# Reshaping a nanobody against steroid delta-isomerase

An aspartate stands out among the largely aromatic and aliphatic side chains of this site on the target, steroid delta-isomerase from Nocardioides. All structures and binding effects described here come from computation, not measurement.

Target sequence: MGASRETILETIQKYVDLVATGSSADVVALYADGATLEDPVGSDVLTTREQIASFYGTLDGLEQSGRLLFARVAGNEAAFSFELATKAGDQTFTLAPIDVMTFDDDGRITSMRAFWSGEDMAVS

Starting nanobody: QVQLVESGGGLVQAGGSLRLSCAASGSISVMPGMGWYRQAPGKQREVVATSTMNGVTDYADSVKGRFTISRDNDKNTVDLQMNNLKPEDTADYYCRAIKWESSVNLYNYWGQGTQVTVSS

A model of the two together, with the target as the first chain:
């Protein structure tokens, strides 16, 4: 039996919170060994823990806030969107990607694909 | 990684014009925010003009009607046409580009700056 719907939703919320204001190490800890990451979809697929850690390590120095917009869970997979607002000078840049994830039986992420492009950004 | 190179600065008499150009190493059609900033000696860096990828422009009140920002997506340049220059416009001018490099990481890129001196 796979991870429960509740466990998957908790992992999604934790991901959004940690990406916005947490440490990169805590984000990486959500991933299973052997997991893959494709962000954005169409870019090189990252396949090692070292590559995934390097990817999230680039979050340092950002002033961000995030909130989960919606999530849909089906079996051991989910699609969700979150709004990430990043402050840069006197402007705030907002992106709301759609992520698709798969999960193992313990609720760790086994794959992540992020759907977004520069056209999806807003400035305020 | 995006590299930005400014050009066009120099010495000009008050009332004159200069055109600054910022060449980007990548496609600016996917850079949601680009702009020109300036920093005078002893002052904080301030926004001069911004341009979004969708063509929305904004200007500092002190330069409205005198400066015009423009993008050229084919040349990957962002230019600042500066007319009716005043001594108060004397500053280092910096090009800035904003780009999402991932769904979670927004990067600010800055050029090296170009000096504009407006003599009275």
């Amino acid at each position: 039996m796979g991870a429960s719907r509740e466990t998957i939703l908790e992992t999604i919320q934790k991901y959004v919170d940690l990406v916005a204001t947490g440490s990169s190490a805590d984000v990486v800890a959500l991933y299973a060994d052997g997991a893959t990451l494709e962000d954005p979809v169409g870019s090189d697929v990252l396949t090692t823990r070292e590559q995934i850690a390097s990817f999230y390590g680039t979050l340092d120095g950002l002033e961000q806030s995030g909130r989960l917009l919606f999530a849909r869970v089906a079996g051991n997979e989910a699609a969700f969107s979150f709004e990430l607002a990043t402050k840069a000078g006197d402007q705030t840049f907002t992106l709301a990607p759609i992520d698709v994830m798969t999960f193992d039986d313990d609720g760790r992420i086994t794959s992540m694909r992020a759907f977004w492009s520069g056209e999806d950004m807003a400035v305020s | 990684q995006v590299q930005l190179v400014e050009s066009g600065g120099g010495l000009v008499q008050a009332g004159g014009s200069l055109r600054l150009s910022c060449a980007a190493s990548g496609s600016i059609s996917v850079m949601p925010g680009m702009g020109w900033y300036r920093q005078a000696p002893g002052k904080q860096r301030e926004v001069v003009a911004t341009s979004t990828m969708n063509g929305v422009t904004d200007y500092a009140d002190s330069v409205k009607g005198r400066f015009t920002i423009s993008r050229d997506n084919d040349k990957n340049t962002v230019d600042l046409q500066m007319n009716n220059l005043k001594p108060e416009d004397t500053a280092d001018y910096y090009c800035r580009a904003i780009k999402w490099e991932s769904s979670v990481n927004l990067y600010n890129y800055w050029g090296q700056g170009t000096q504009v001196t407006v003599s009275s």

Numbering is sequential along each chain, not by an antibody scheme. The aspartate, target D39, hydrogen-bonds to S103 in the binder's CDR3, the loop that makes most of the starting interface. Each design changes the current lead, the best binder so far.

## 1. I98->V

This change improves predicted binding, and the variant becomes the current lead. Valine is one carbon smaller than isoleucine, but both rest against target F93, so the contacts do not explain the gain.

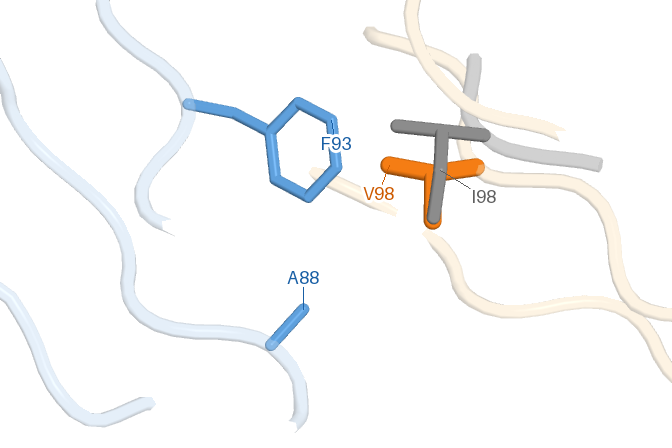
I98->V near target A88 and F93, with the old side chain gray, the new one orange and target residues blue. These views use one predicted model apiece and draw its polar contacts as dashes; the discussion ignores those that don't recur across predictions.

## 2. W100->F + S103->P

The modelled association is far weaker than in the current lead, and the variant has no reliable placement. Binder W100 spans a broad patch including target F93, L95 and W116. Phenylalanine is smaller, while proline lacks the hydroxyl and backbone NH that serine can offer target D39. Either change could be responsible.

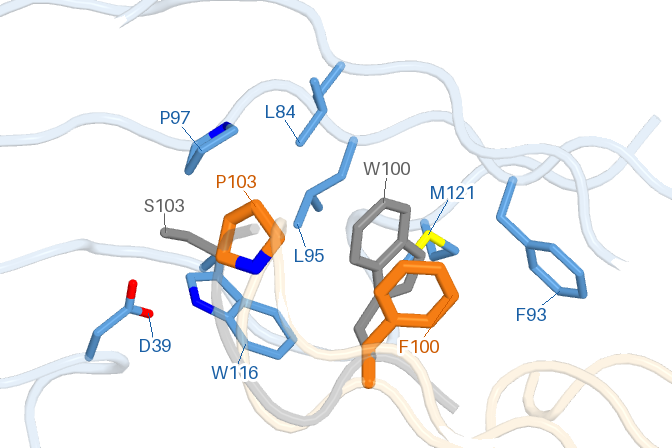
W100->F + S103->P with target D39, F93, L95 and W116.

## 3. M53->I + S103->K

Predicted binding is far worse than the current lead's, and the geometry is uncertain. In the lead, M53 of CDR2 touches target M121. Lysine might seem a good partner for target D39, but it may be too long for serine's place. Neither change is tested alone.

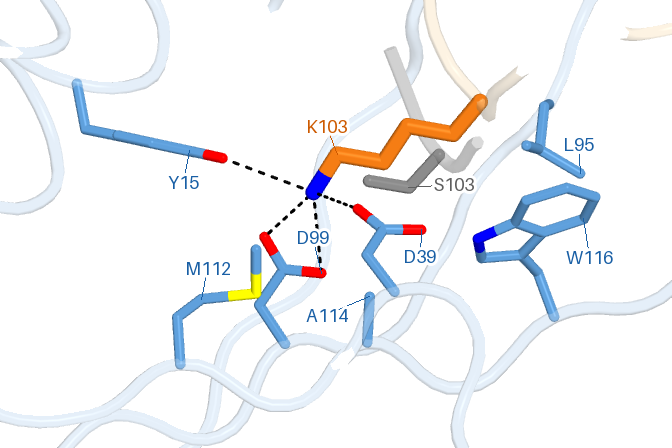
S103->K with target Y15, D39, D99 and W116.

## 4. S102->R

This change sharply reduces expected binding. The binder's serine lies against target F55, and the arginine variant cannot be placed with confidence. A long, charged side chain plausibly lacks room here.

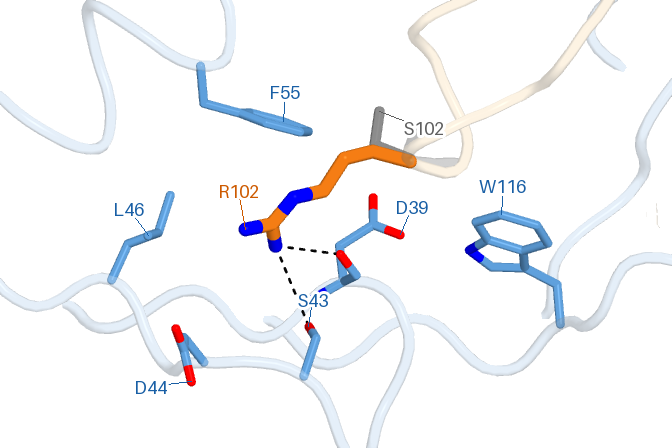
S102->R with target D39, D44 and F55.

## 5. P32->M

The computed interaction is weaker than in the current lead. This CDR1 proline touches target F93 and M121; methionine keeps M121 but trades F93 for G118. Losing the aromatic contact and proline's rigidity may outweigh a new hydrogen bond from binder Y37 to target D90.

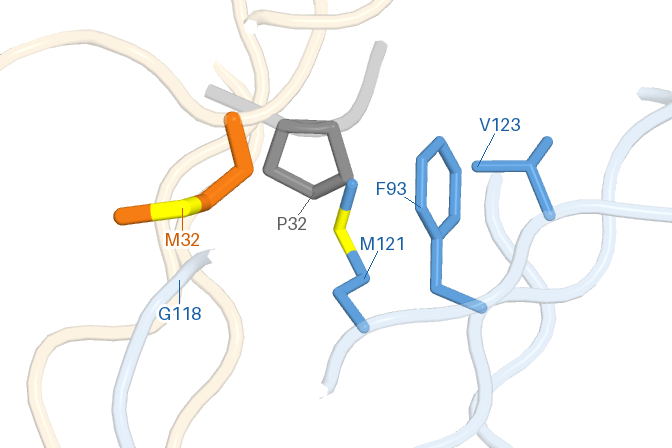
P32->M with target F93, G118 and M121.

## 6. L106->V

Predicted binding falls below the current lead's. Both side chains meet target T86 and F93, but binder P32 loses target F93 and binder M53 shifts from target M121 to E119. The shorter valine may seat the surrounding loops less well.

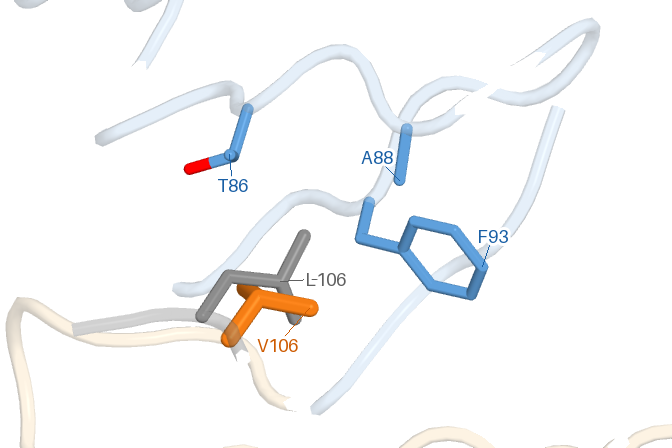
L106->V with target T86, A88 and F93.

## 7. R96->L

This change reduces modelled binding. Arginine at the base of CDR3 hydrogen-bonds to the backbone of target A88. Leucine's side chain cannot do so and finds no lasting partner, which probably accounts for the loss.

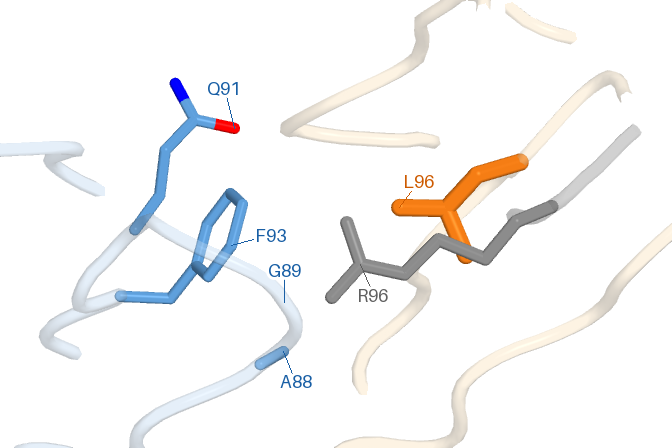
R96->L with target A88, G89 and Q91.

## 8. V104->A

The predicted hold on the target is far weaker than the current lead's. Valine fills a hydrophobic pocket formed by target V19, F55, Y56, L59 and L84. Alanine reaches only V19, presumably leaving much of that pocket empty.

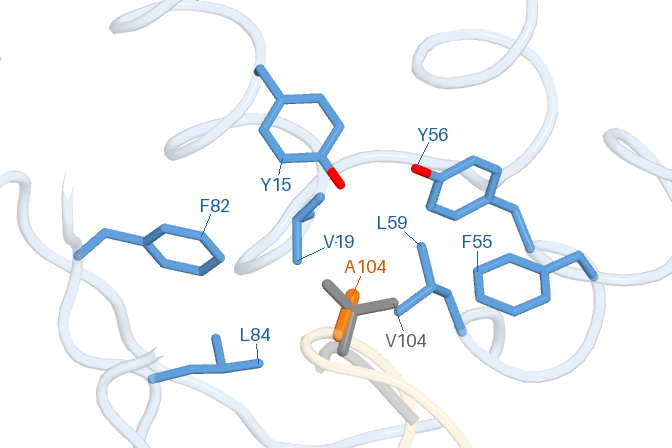
V104->A with target V19, F55, Y56, L59 and L84.

## 9. S102->T + L106->D

Computed binding is far worse than the current lead's, with no dependable structure. Threonine adds bulk beside target F55, and aspartate puts a charge where leucine covered target T86 and F93. That charge is a reasonable suspect, though the effects cannot be separated.

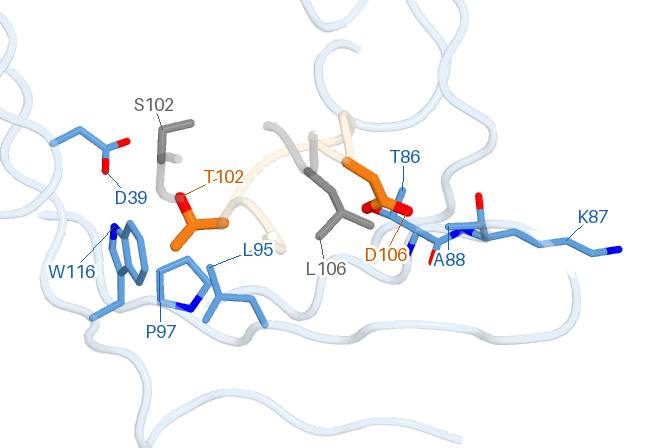
S102->T + L106->D laid onto the earlier design's pose, with target D39, T86 and W116.

## 10. S103->D + L106->Y

Together these changes greatly reduce predicted binding. The new aspartate keeps the backbone hydrogen bond to target D39 but loses the side-chain one, and its charge sits near target D39 and D99, suggesting repulsion. Tyrosine retains target T86 but loses F93, so both changes may contribute.

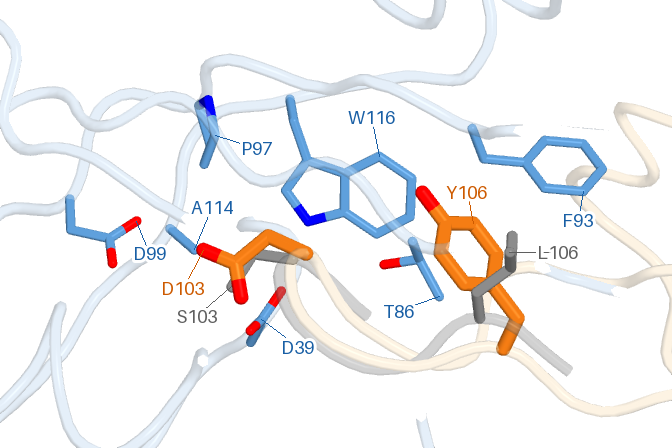
S103->D + L106->Y with target D39, T86, F93 and D99.

## 11. G33->L + W100->R

The modelled association is far stronger than in the current lead, and both changes are carried forward. In CDR1, glycine only grazes target F93, whereas leucine lies against both Q91 and F93. Arginine keeps tryptophan's contacts with target L95, W116 and M121 but gives up L84, T86, F93 and T94. Binder V30 also gains target W116 and M121.

Leucine may take over the covering of F93 while arginine's aliphatic stem preserves some packing, but neither change can be credited alone.

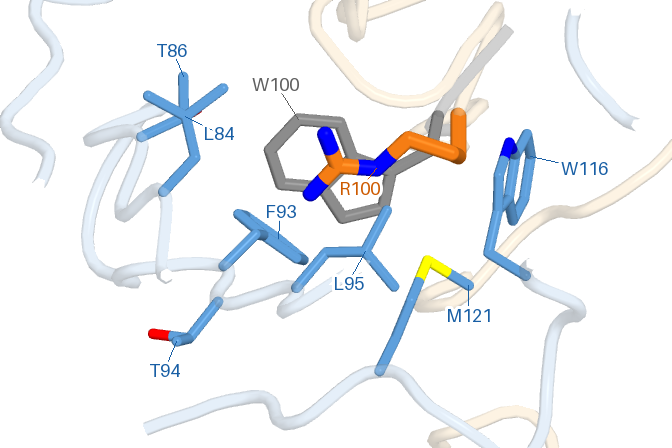
W100->R with target F93, L95, W116 and M121.

## 12. L106->T

Expected binding is worse than that of the new lead. Threonine still touches target T86 and F93, though binder V30 loses target M121. A shorter, more polar side chain probably suits this surface less well than leucine.

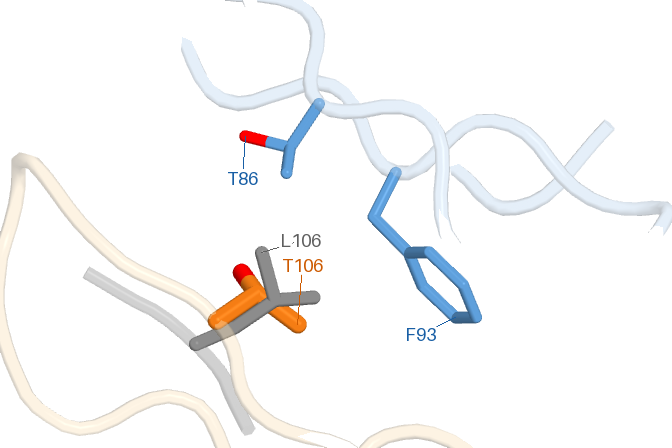
L106->T with target T86 and F93.

## 13. V30->Y

This change improves predicted binding and joins the current lead. In CDR1, tyrosine keeps valine's contacts with target W116, G118 and M121 and adds S117, while binder M53 moves from target G118 to M121. The larger ring likely covers this patch more fully.

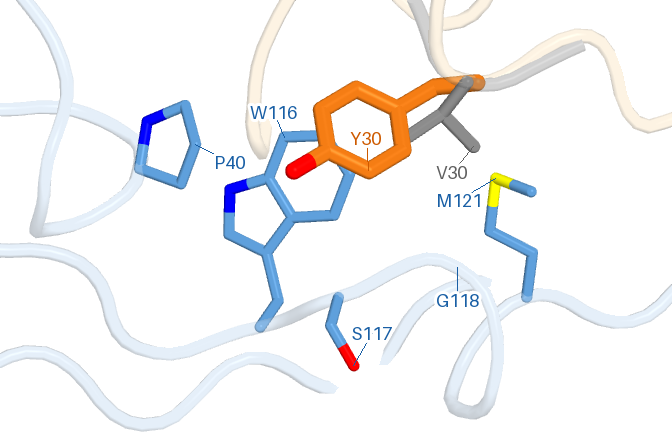
V30->Y with target W116, S117, G118 and M121.

## 14. L106->A

The computed interaction is far weaker than in the current lead. Alanine loses target F93 and only brushes L62 and T86, and binder L33 loses target Q91. As with valine and threonine, the result suggests that this position needs leucine's nonpolar reach.

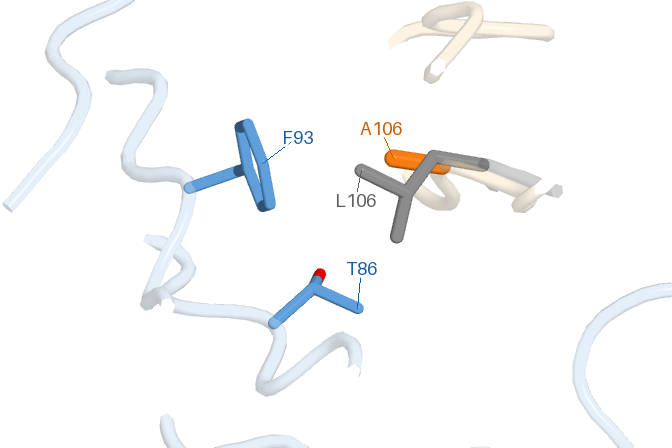
L106->A with target T86 and F93.

## 15. S103->L

Predicted binding is far worse than the current lead's. Leucine gains contacts with target F82, L84 and L95 but forfeits the side-chain hydrogen bond to D39. Next door, binder V104 loses target V19 and a backbone hydrogen bond to Q64. Extra packing apparently cannot make up for an abandoned carboxylate and a disturbed neighbor.

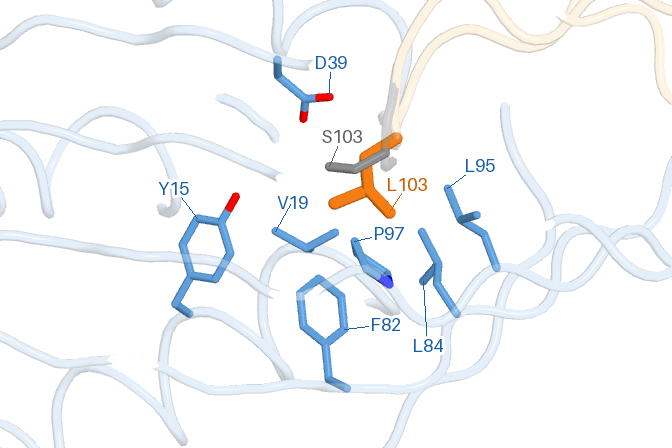
S103->L with target D39, F82, L84 and L95.

## 16. N105->G

This change does essentially nothing to modelled binding and is not kept. Asparagine hydrogen-bonds to target T58 and the backbone of F55, while glycine merely skims T58 and L62. Those bonds may be worth little more than the bonds to water they replace.

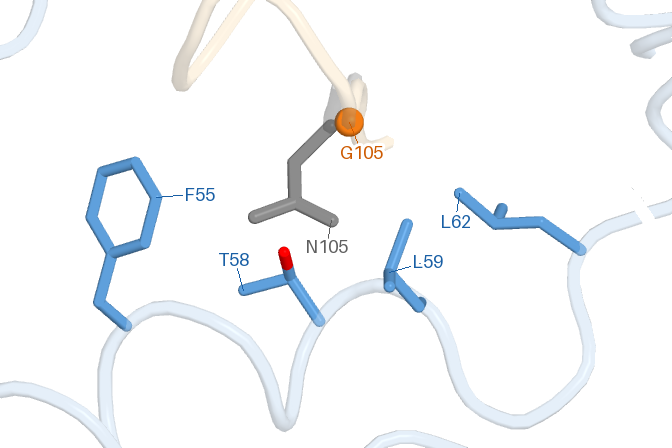
N105->G with target F55, T58 and L62.

## 17. Y30->W + Y107->L

The predicted association is about as strong as in the current lead, which stays unchanged. Tryptophan covers the same target residues as tyrosine, while leucine loses the contact binder Y107 made with target T58. Both changes may be neutral, or they may offset each other.

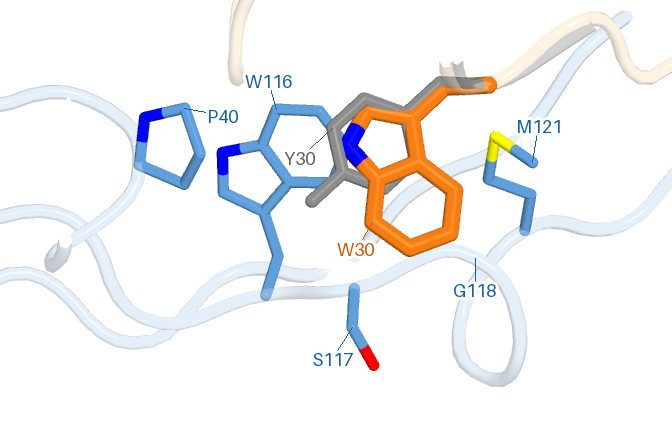
Y30->W with target W116, S117, G118 and M121.

## 18. V98->I

Computed binding after this reversal is far worse than the current lead's. Either residue touches target F93, but binder L33 now loses target Q91 and binder M53 loses target M121. The extra carbon may crowd its neighbors, consistent with the preference for valine in design 1.

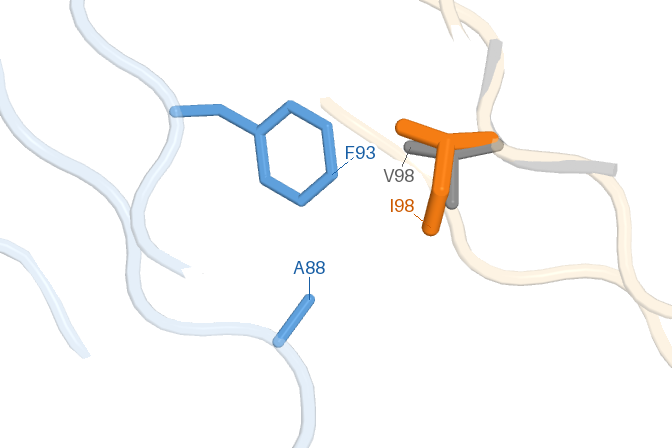
V98->I with target A88 and F93.

## What the target wants

The best binder is design 13, which carries V30->Y + G33->L + I98->V + W100->R. It is predicted to bind far better than the starting nanobody, with a confidently modelled interface.

Final sequence: QVQLVESGGGLVQAGGSLRLSCAASGSISYMPLMGWYRQAPGKQREVVATSTMNGVTDYADSVKGRFTISRDNDKNTVDLQMNNLKPEDTADYYCRAVKRESSVNLYNYWGQGTQVTVSS

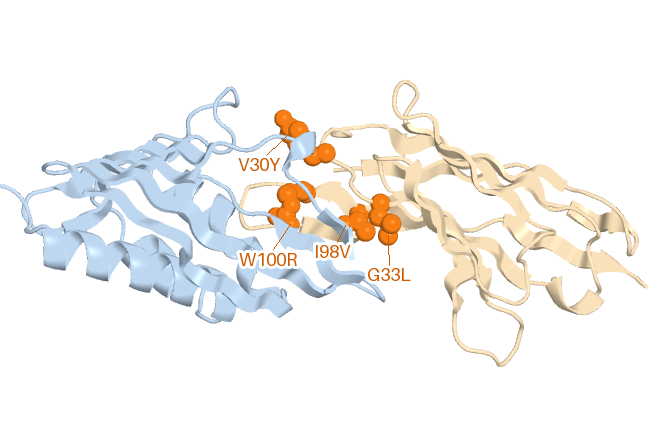
The final complex, with the target pale blue, the binder pale orange and side chains that differ from the start as orange spheres.

The predictions favor a CDR3 with serine at 103 to hydrogen-bond to target D39, valine at 104 to fill the hydrophobic pocket, and arginine at 96 to reach the backbone of target A88. Around target F93, they favor binder P32, V98 and L106, with L33 and R100 supported as a pair. An aromatic ring at binder position 30 suits the patch around target W116, while the side chain at binder position 105 appears dispensable.

They argue against shortening binder V104 or L106, enlarging V98, putting arginine at 102, or replacing S103 with a bulky or charged residue.